The residue to watch on this target is an arginine, standing on a strand with an aspartate close by and a tryptophan and a pair of phenylalanines within reach. A binder here has to satisfy that charge while also covering a good deal of greasy surface. The target is the minor capsid protein from Lactobacillales (possibly one domain of it), and the binder is a 66-residue minibinder. Nobody has tested any of this at the bench: the structures and the outcomes alike are model predictions.

Target sequence: MTELIDASWLVDSITIAKAIEDDWQNTTYPDPITLDNVRVDLTKQYAGTGNNREIVANATVFLFAQYTGSYFVPDDDWLHSKVVYNGHEYSVTDYVVNHGIETNKPYSVELKVI

Starting binder: SDEDIRVEVVVEGDFIHVFLYDKKTGELLFHLPLKAPGGLIDEEFASFAVRLSFSFLRYVRERERQ

This is the structural model for those sequences.
């Protein structure tokens, strides 16, 4: 249960809320989920060549199934979700779900946010 | 910035160990032990372990500057 990584390595918390279009076609973010014991890496990532580089991620969030409080597995419906970390808001642009070899069960998630 | 990191990956039973060394000094900068789910280690798990190790090395270095 604590065998992938010890909780002492994971000192950050975020909230994440799925982007939902309401009846008036406005984007809302209902029912935020709190995810404790995560790793927020604030290293910015850039794409592009030479002098035309643009920021494509402001942070990467590492989530671990054993600690998230709820088993969080994103799919494409979670793109553009609002992530809040230390009072700062970010939007999910990409994700990776890592699965165990024999179990085919997720053990971690990586979120890229802007 | 520092392409001077040497990565050593050691599989020992159910564990993958990632060691990050300063190439110039040989100093061990960070060590991450992870236990593979189901006990089997593949390239995807190893890649994850390395990515996570670099993320934690950046965290440790940032704290040292403070």
């Amino acid at each position: 249960m604590t065998e992938l990584i010890d909780a002492s390595w994971l000192v950050d918390s975020i909230t994440i809320a799925k982007a939902i279009e309401d009846d008036w076609q406005n984007t809302t973010y209902p029912d935020p989920i709190t995810l404790d014991n995560v790793r927020v890496d604030l290293t910015k990532q850039y794409a592009g060549t030479g002098n035309n580089r643009e920021i494509v991620a402001n942070a990467t969030v590492f989530l671990f199934a054993q600690y998230t409080g709820s088993y969080f597995v994103p799919d494409d419906d979670w793109l553009h979700s609002k992530v809040v970390y230390n009072g700062h808001e970010y939007s999910v642009t990409d994700y990776v779900v890592n699965h165990g070899i024999e179990t085919n069960k997720p053990y971690s998630v990586e979120l890229k946010v802007i | 910035s520092d392409e001077d990191i040497r990565v050593e990956v050691v599989v020992e039973g159910d564990f993958i160990h990632v060691f990050l060394y300063d190439k110039k000094t040989g100093e061990l900068l960070f060590h991450l032990p992870l236990k593979a789910p189901g006990g089997l280690i593949d390239e995807e798990f190893a890649s994850f372990a390395v990515r996570l190790s670099f993320s934690f090395l950046r965290y440790v270095r940032e704290r040292e500057r403070q």

The arginine is the target's R39. In the starting model, the binder's helix ran across it, with S55 hydrogen-bonding to R39 and D41, F56 packing on I5, W9 and R39, and Y59 lying against R39. Further back along the helix, F48 and L52 covered the target's F62 and F64, while R51 and R58 paired with E110 and D41. The binder's strand 3 put F30 on W9 and L34 on L4 and I5, and the loop after it reached I101 and E102. Each variant below was built on the best design up to that point, which I'll call the parent sequence.

The first variant combined L40I and S55F. L40, in the loop, packed on the target's I101 and E102; S55, on the helix, bonded to R39 and D41 and sat against F62. After both swaps, the binder was predicted to bind more loosely, so the parent sequence stayed as it was. The model gave no dependable placement for either new side chain. My guess is that phenylalanine was too bulky for serine's spot and couldn't replace its hydrogen bonds, though L40I may share the blame.

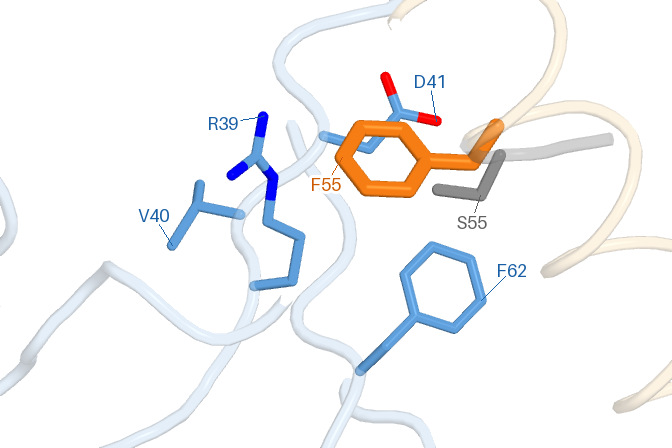
Close-up of S55F, with the old side chain in gray, the new one in orange and the target's R39, V40, D41 and F62 in blue. Dashes in these pictures mark polar contacts in a single prediction; some don't hold up in repeat predictions, and the text doesn't count them.

Next came L40P with E64L. L40 was the same loop residue over I101 and E102, and E64, near the end of the helix, had no lasting contact with the target. It would seem that this pair leaves predicted affinity about where it was, and neither swap was kept. P40 still packed on E102 but let go of I101, and L64 touched nothing consistently. Proline is also nonpolar, which may be why the loop tolerated it.

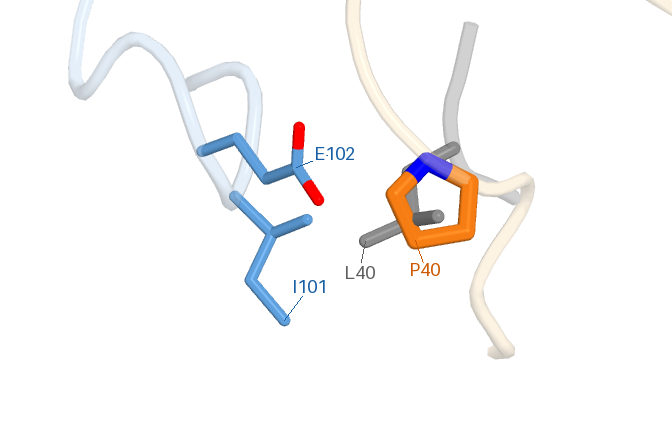
Close-up of L40P, with the target's I101 and E102.

S55D was tried alone, at the serine that bonded to R39 and D41. Upon this swap, the complex was predicted to form less readily, and the parent sequence was retained. The position of D55 couldn't be read with any certainty. An acid might have been expected to like R39, but it would also have put a second negative charge near D41, and that repulsion is a plausible cause.

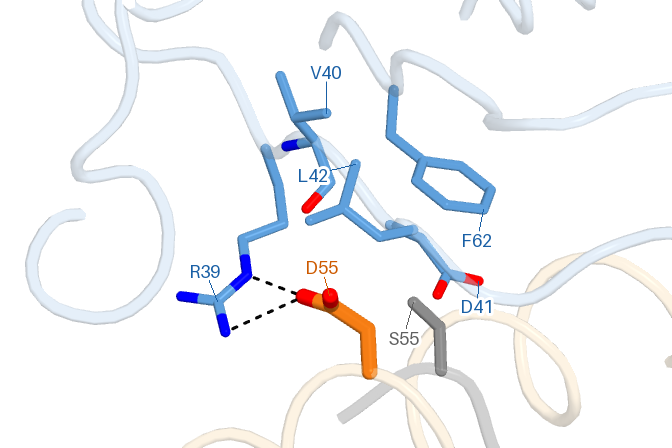
Close-up of S55D, with the target's R39, V40, D41, L42 and F62.

The following variant carried F45Y and L52F, both on the helix. F45 packed on the target's L4 and Y107, and L52 on F62 and F64. According to the structural model, the two together leave binding roughly unaffected, so they weren't carried forward. Y45 kept Y107 but lost L4. F52 held both phenylalanines and added I5, L10 and R39, while L34 traded L4 for F64 and F48 lost Y107. Those gains and losses may simply have offset each other.

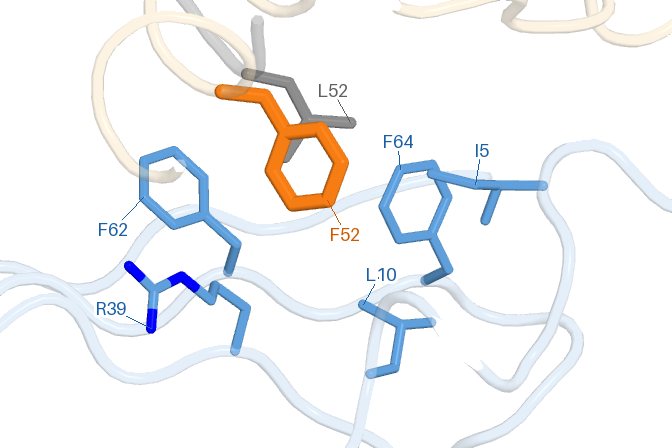
Close-up of L52F, with the target's I5, L10, R39, F62 and F64.

Then F48T and R58N. F48 packed on the target's F62, F64, Y107 and S108; R58 formed a salt bridge with D41 and also bonded to T43. Entry for the F48T/R58N variant of this binder. Predicted verdict: impaired binder, parent sequence unchanged. Neither new residue was placed reliably. Threonine is much smaller than phenylalanine and asparagine has no charge to offer D41, so either loss could account for it, and the pair can't be separated.

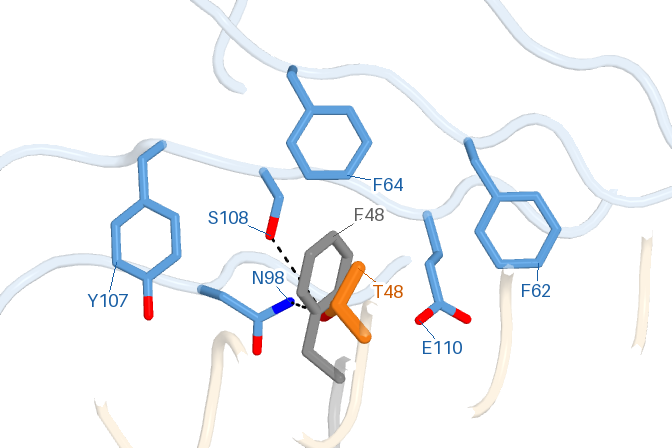
Close-up of F48T, with the target's F62, F64, N98, Y107, S108 and E110.

K35V and F45M were tried together. K35, on strand 3, only grazed the target's E3 and L4, and F45 packed on L4 and Y107. After these swaps, the binder likely binds tighter by the model's reckoning, and both became part of the parent sequence. V35 packed on T2 and L4, and its backbone hydrogen-bonded to L4's backbone and to Y107. M45 stayed on Y107. Elsewhere, L32 reached I5, L34 moved from L4 to F64, R51 packed on E110, and F48 gave up Y107. A nonpolar valine suits L4 better than a lysine does, but the contacts can't divide the credit between the two swaps.

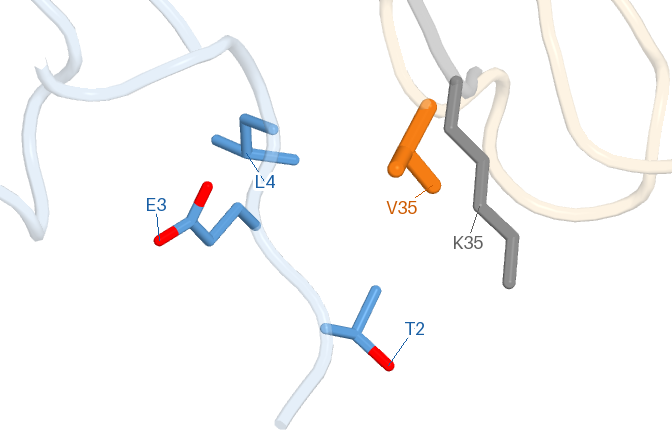
Close-up of K35V, with the target's T2, E3 and L4.

On that new parent, P33W was paired with L52Y. P33, on strand 3, just brushed the target's L4 and I5, and L52 packed on R39, F62 and F64. It would seem that this combination leaves predicted affinity much lower, and the parent sequence stood. Neither aromatic ring could be located with confidence. Tyrosine brings a polar hydroxyl to a greasy patch, and tryptophan is far larger than proline; either could have done the damage.

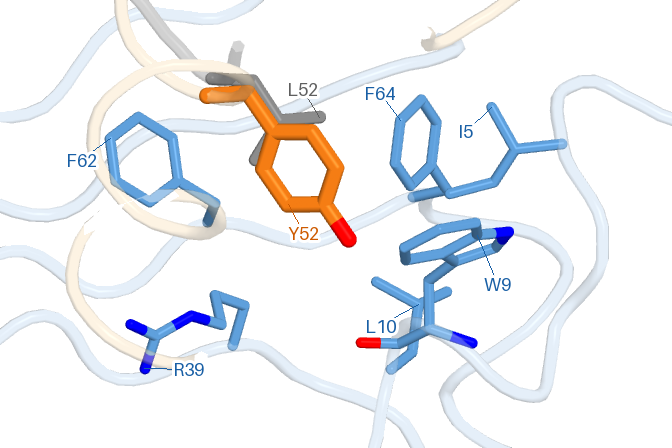
Close-up of L52Y, with the target's I5, W9, L10, R39, F62 and F64.

I41L and F48H followed. I41, in the loop, made only marginal contact with the target's I101, while F48 packed on F62, F64, S108 and E110. Upon these swaps, the complex was predicted to form far less readily, and nothing was kept. The new contacts weren't resolved. Histidine is aromatic too, but it is smaller and more polar than phenylalanine, which probably suits F62 and F64 poorly.

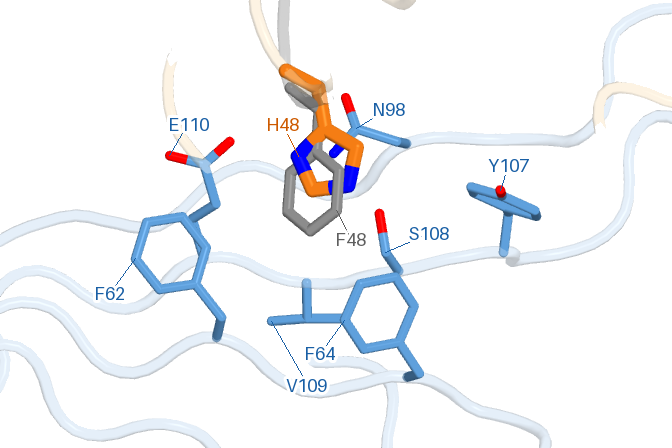
Close-up of F48H, with the target's F62, F64, N98, Y107, S108, V109 and E110.

Another variant at that helix position joined F48N to G38N. G38 is a loop glycine whose backbone hydrogen-bonded to the target's E102; F48 had the same packing as before. According to the structural model, the pair sharply decreases binding, so the parent sequence was untouched. Neither asparagine had a trustworthy position. Swapping a large nonpolar ring for a small polar amide is the likelier problem, though the change at G38 can't be cleared.

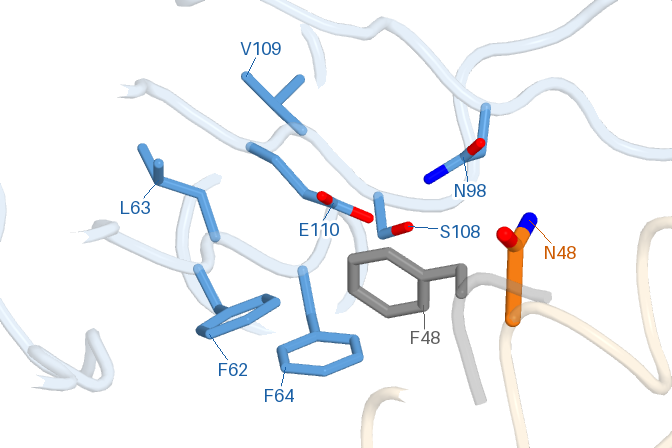
Close-up of F48N, with the target's F62, L63, F64, N98, S108, V109 and E110.

L34R and R51I came next. L34, on strand 3, packed on the target's I5 and F64, and R51, on the helix, packed on F62 and E110 and formed a salt bridge with E110. Entry for the L34R/R51I variant of this binder. Predicted verdict: badly impaired binder, not kept. The model was unsure of both new side chains. One swap put a charge among nonpolar neighbors and the other removed the partner of E110, so the two together plausibly hurt.

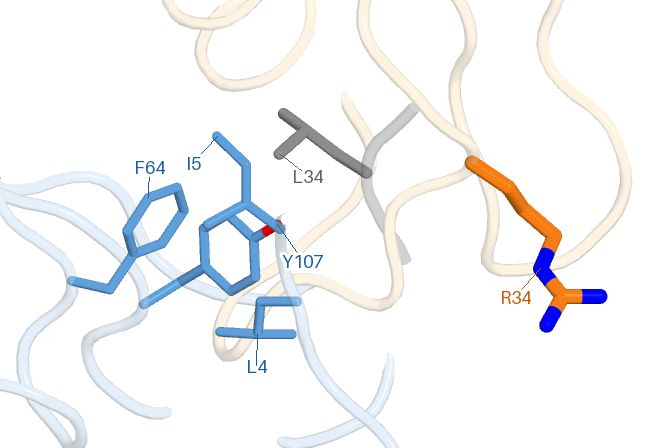
Close-up of L34R, with the variant laid onto the earlier design's pose and the target's L4, I5, F64 and Y107 drawn.

D42T and M45R were next. D42, in the loop, packed on the target's I101, and M45 packed on Y107. After these swaps, the binder likely binds more loosely, again only as predicted, and the parent sequence held. T42 remained on I101, and R45 touched both I101 and Y107. On paper nothing was lost, so the contacts don't explain the drop.

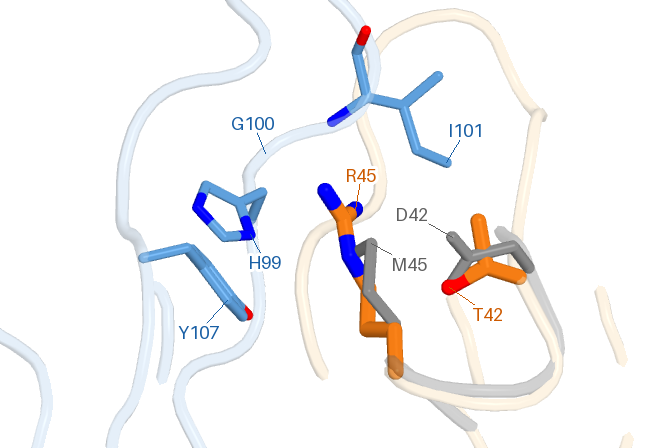
Close-up of M45R and D42T, with the target's H99, G100, I101 and Y107.

L34D was made alone, replacing the leucine that packed on the target's I5 and F64. It would seem that this swap leaves predicted affinity lower, and it was dropped. D34 had no steady contact with the target, and the whole pose shifted: P33 packed on L4 and M45 on N98, while V35 came off L4. An acid has little to gain beside isoleucine and phenylalanine, which is probably why the side chain lost its footing.

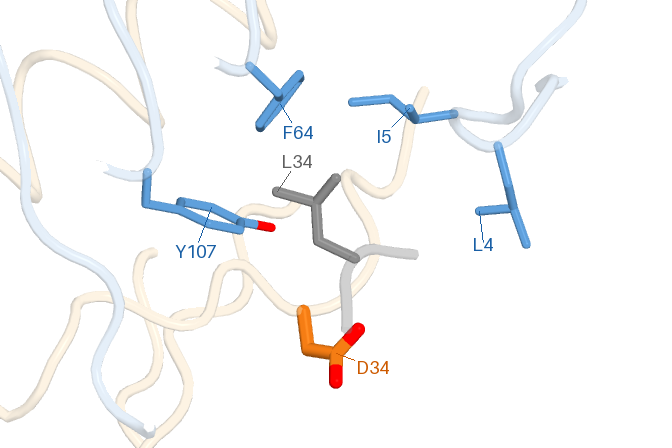
Close-up of L34D, with the target's L4, I5, F64 and Y107.

L40E and F56N were tested as a pair. L40 packed on the target's I101, and F56, on the helix, packed on W9 and R39. Upon these swaps, the complex was predicted to form less readily, so the parent sequence remained. E40 hardly met I101. N56 still packed on W9 and even hydrogen-bonded to R39. The new bond evidently didn't compensate, perhaps because both swaps gave up nonpolar surface.

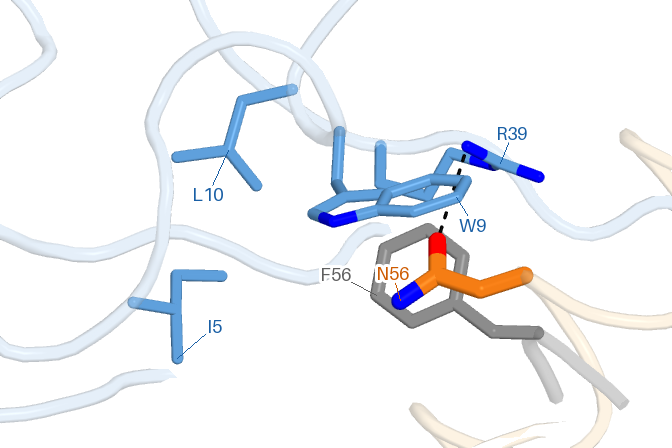
Close-up of F56N, with the target's I5, W9, L10 and R39.

F30R and L32N both fell on strand 3, where F30 packed on the target's W9 and L32 on I5. According to the structural model, together they greatly decrease binding, and neither was adopted. No firm contacts could be assigned to the replacements. Two polar side chains facing a tryptophan and an isoleucine seem a poor match, though which one mattered more is open.

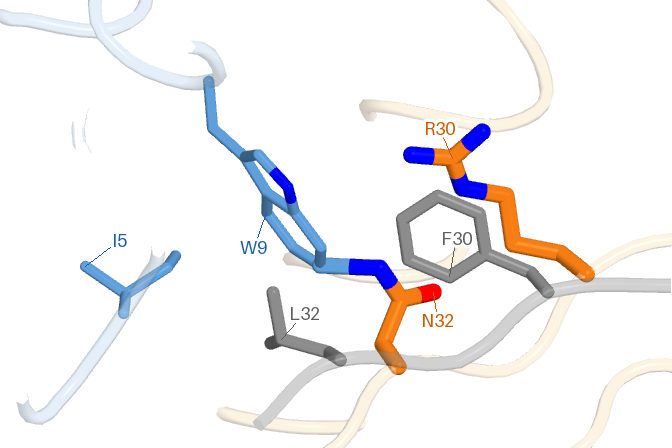
Close-up of L32N and F30R, with the target's I5 and W9.

G38K and R58Y were combined. G38's backbone bonded to the target's E102, and in this parent R58 packed on and hydrogen-bonded to T43. Entry for the G38K/R58Y variant of this binder. Predicted verdict: impaired binder, with no change to the parent sequence. Neither new side chain was placed clearly. Tyrosine lacks arginine's positive charge, which may matter this close to D41, but the bulk added at G38 is an equally fair suspect.

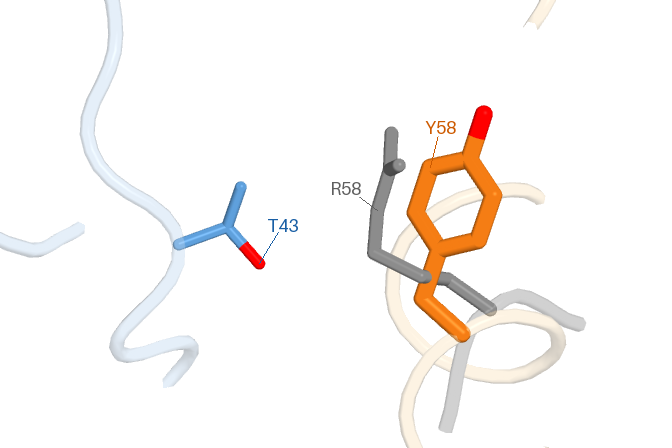
Close-up of R58Y, with the target's T43.

I41V was paired with Y59R. I41 lightly touched the target's I101, and Y59, late in the helix, packed on R39. After these swaps, the binder likely binds tighter according to the prediction, and both were carried forward. V41 touched I101 as lightly as before. R59 still packed on R39, despite the like charges, and gained a salt bridge with D12. That new charge pair is the most visible candidate for the gain, though I41V wasn't tested separately.

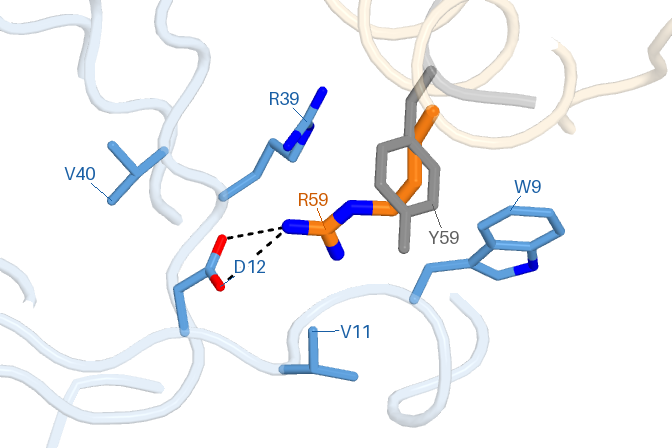
Close-up of Y59R, with the target's W9, V11, D12, R39 and V40.

On the updated parent, P33L was joined to L52W. P33 grazed the target's L4, and L52 packed on R39, F62 and F64. It would seem that the pair leaves predicted affinity far lower, and the parent sequence was kept. The model couldn't settle either residue. Tryptophan is much bigger than leucine and may have crowded the patch, but P33L remains a possible contributor.

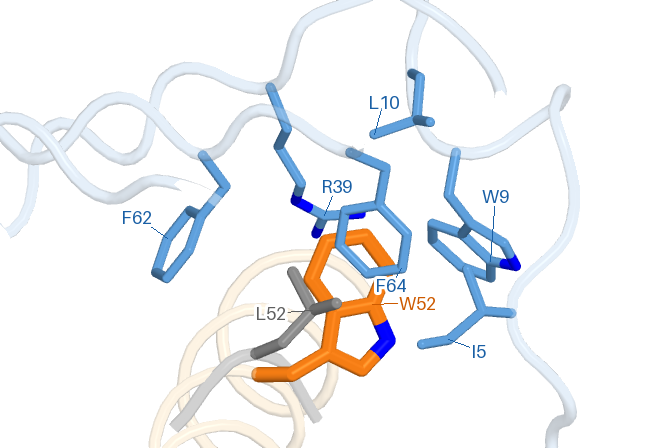
Close-up of L52W, with the target's I5, W9, L10, R39, F62 and F64.

E44S was a lone swap at the start of the helix, where E44 had only fleeting contact with the target's N98. Upon this swap, the complex was predicted to form more readily, and S44 joined the parent sequence. It hydrogen-bonded to N98. A small, neutral hydroxyl probably suits that asparagine better than a bulky acid, and here the credit belongs to one swap.

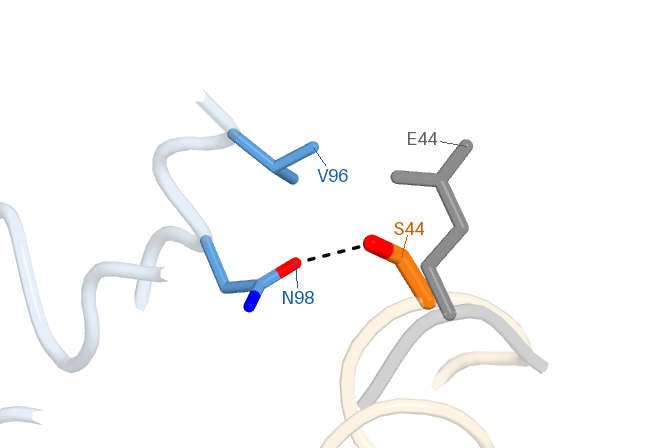
Close-up of E44S, with the target's V96 and N98.

R58Q was also made alone. R58 formed a salt bridge with the target's D41 and both packed on and bonded to T43. According to the structural model, the swap strongly decreases binding, so R58 stayed. Q58 kept the hydrogen bond to T43 but not the salt bridge. Glutamine is polar yet uncharged, so the lost pairing with D41 is the natural explanation.

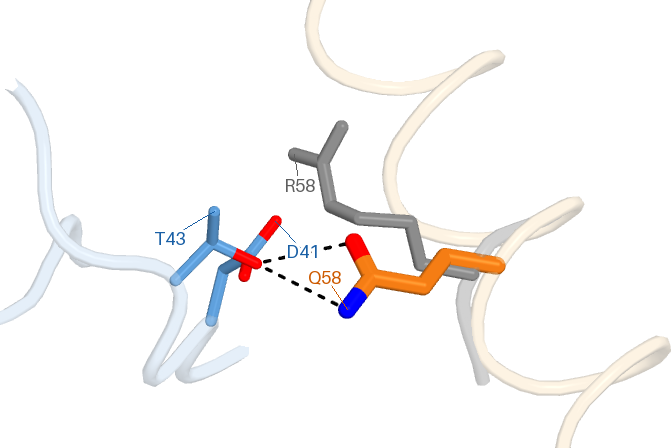
Close-up of R58Q, with the target's D41 and T43.

That leaves the E44S variant as the best design overall, carrying K35V, I41V, E44S, F45M and Y59R relative to the start. It was predicted to be a far better binder than the starting design, with a confidently modelled interface.

Final binder: SDEDIRVEVVVEGDFIHVFLYDKKTGELLFHLPLVAPGGLVDESMASFAVRLSFSFLRRVRERERQ

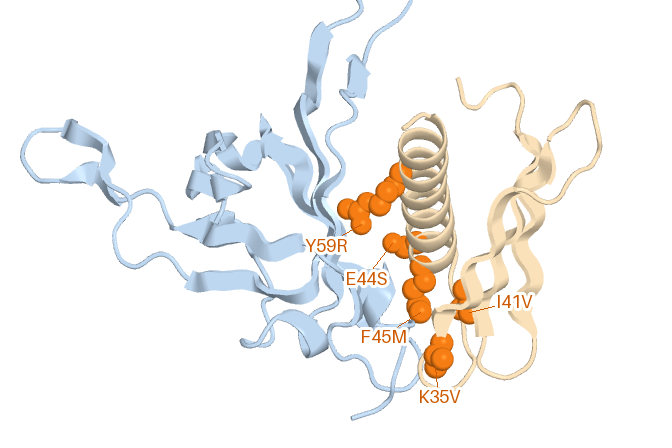
The whole final complex, with the target in pale blue, the binder in pale orange and the side chains that differ from the start as orange spheres.

So what does this target want? The predictions favor a helix with a greasy middle and well-placed charges. Position 48 should stay phenylalanine over F62 and F64: threonine, histidine and asparagine all did worse, though always alongside another swap. Position 52 wants something nonpolar; leucine served best, phenylalanine was tolerated, and tyrosine and tryptophan appeared only in much weaker variants that also changed P33. Position 55 wants a small, neutral serine by R39 and D41, and the aspartate result there stands on its own.

For charge, keep arginine at 58 for D41, the clearest lesson of the set, and most likely at 51 for E110. Arginine at 59, facing D12, looks favorable, and serine at 44 for N98 was a gain by itself. On strand 3, position 34 should be nonpolar against I5 and F64, and F30 and L32 are best left greasy near W9 and I5. Valine at 35 and methionine at 45 worked as a pair, so treat them as one. In the loop, G38 is safest left alone, and position 40 accepted proline but did worse in the variants with isoleucine or glutamate. Above all, avoid putting polar or charged side chains against the target's greasy patches, and don't assume that a new hydrogen bond will pay for lost packing.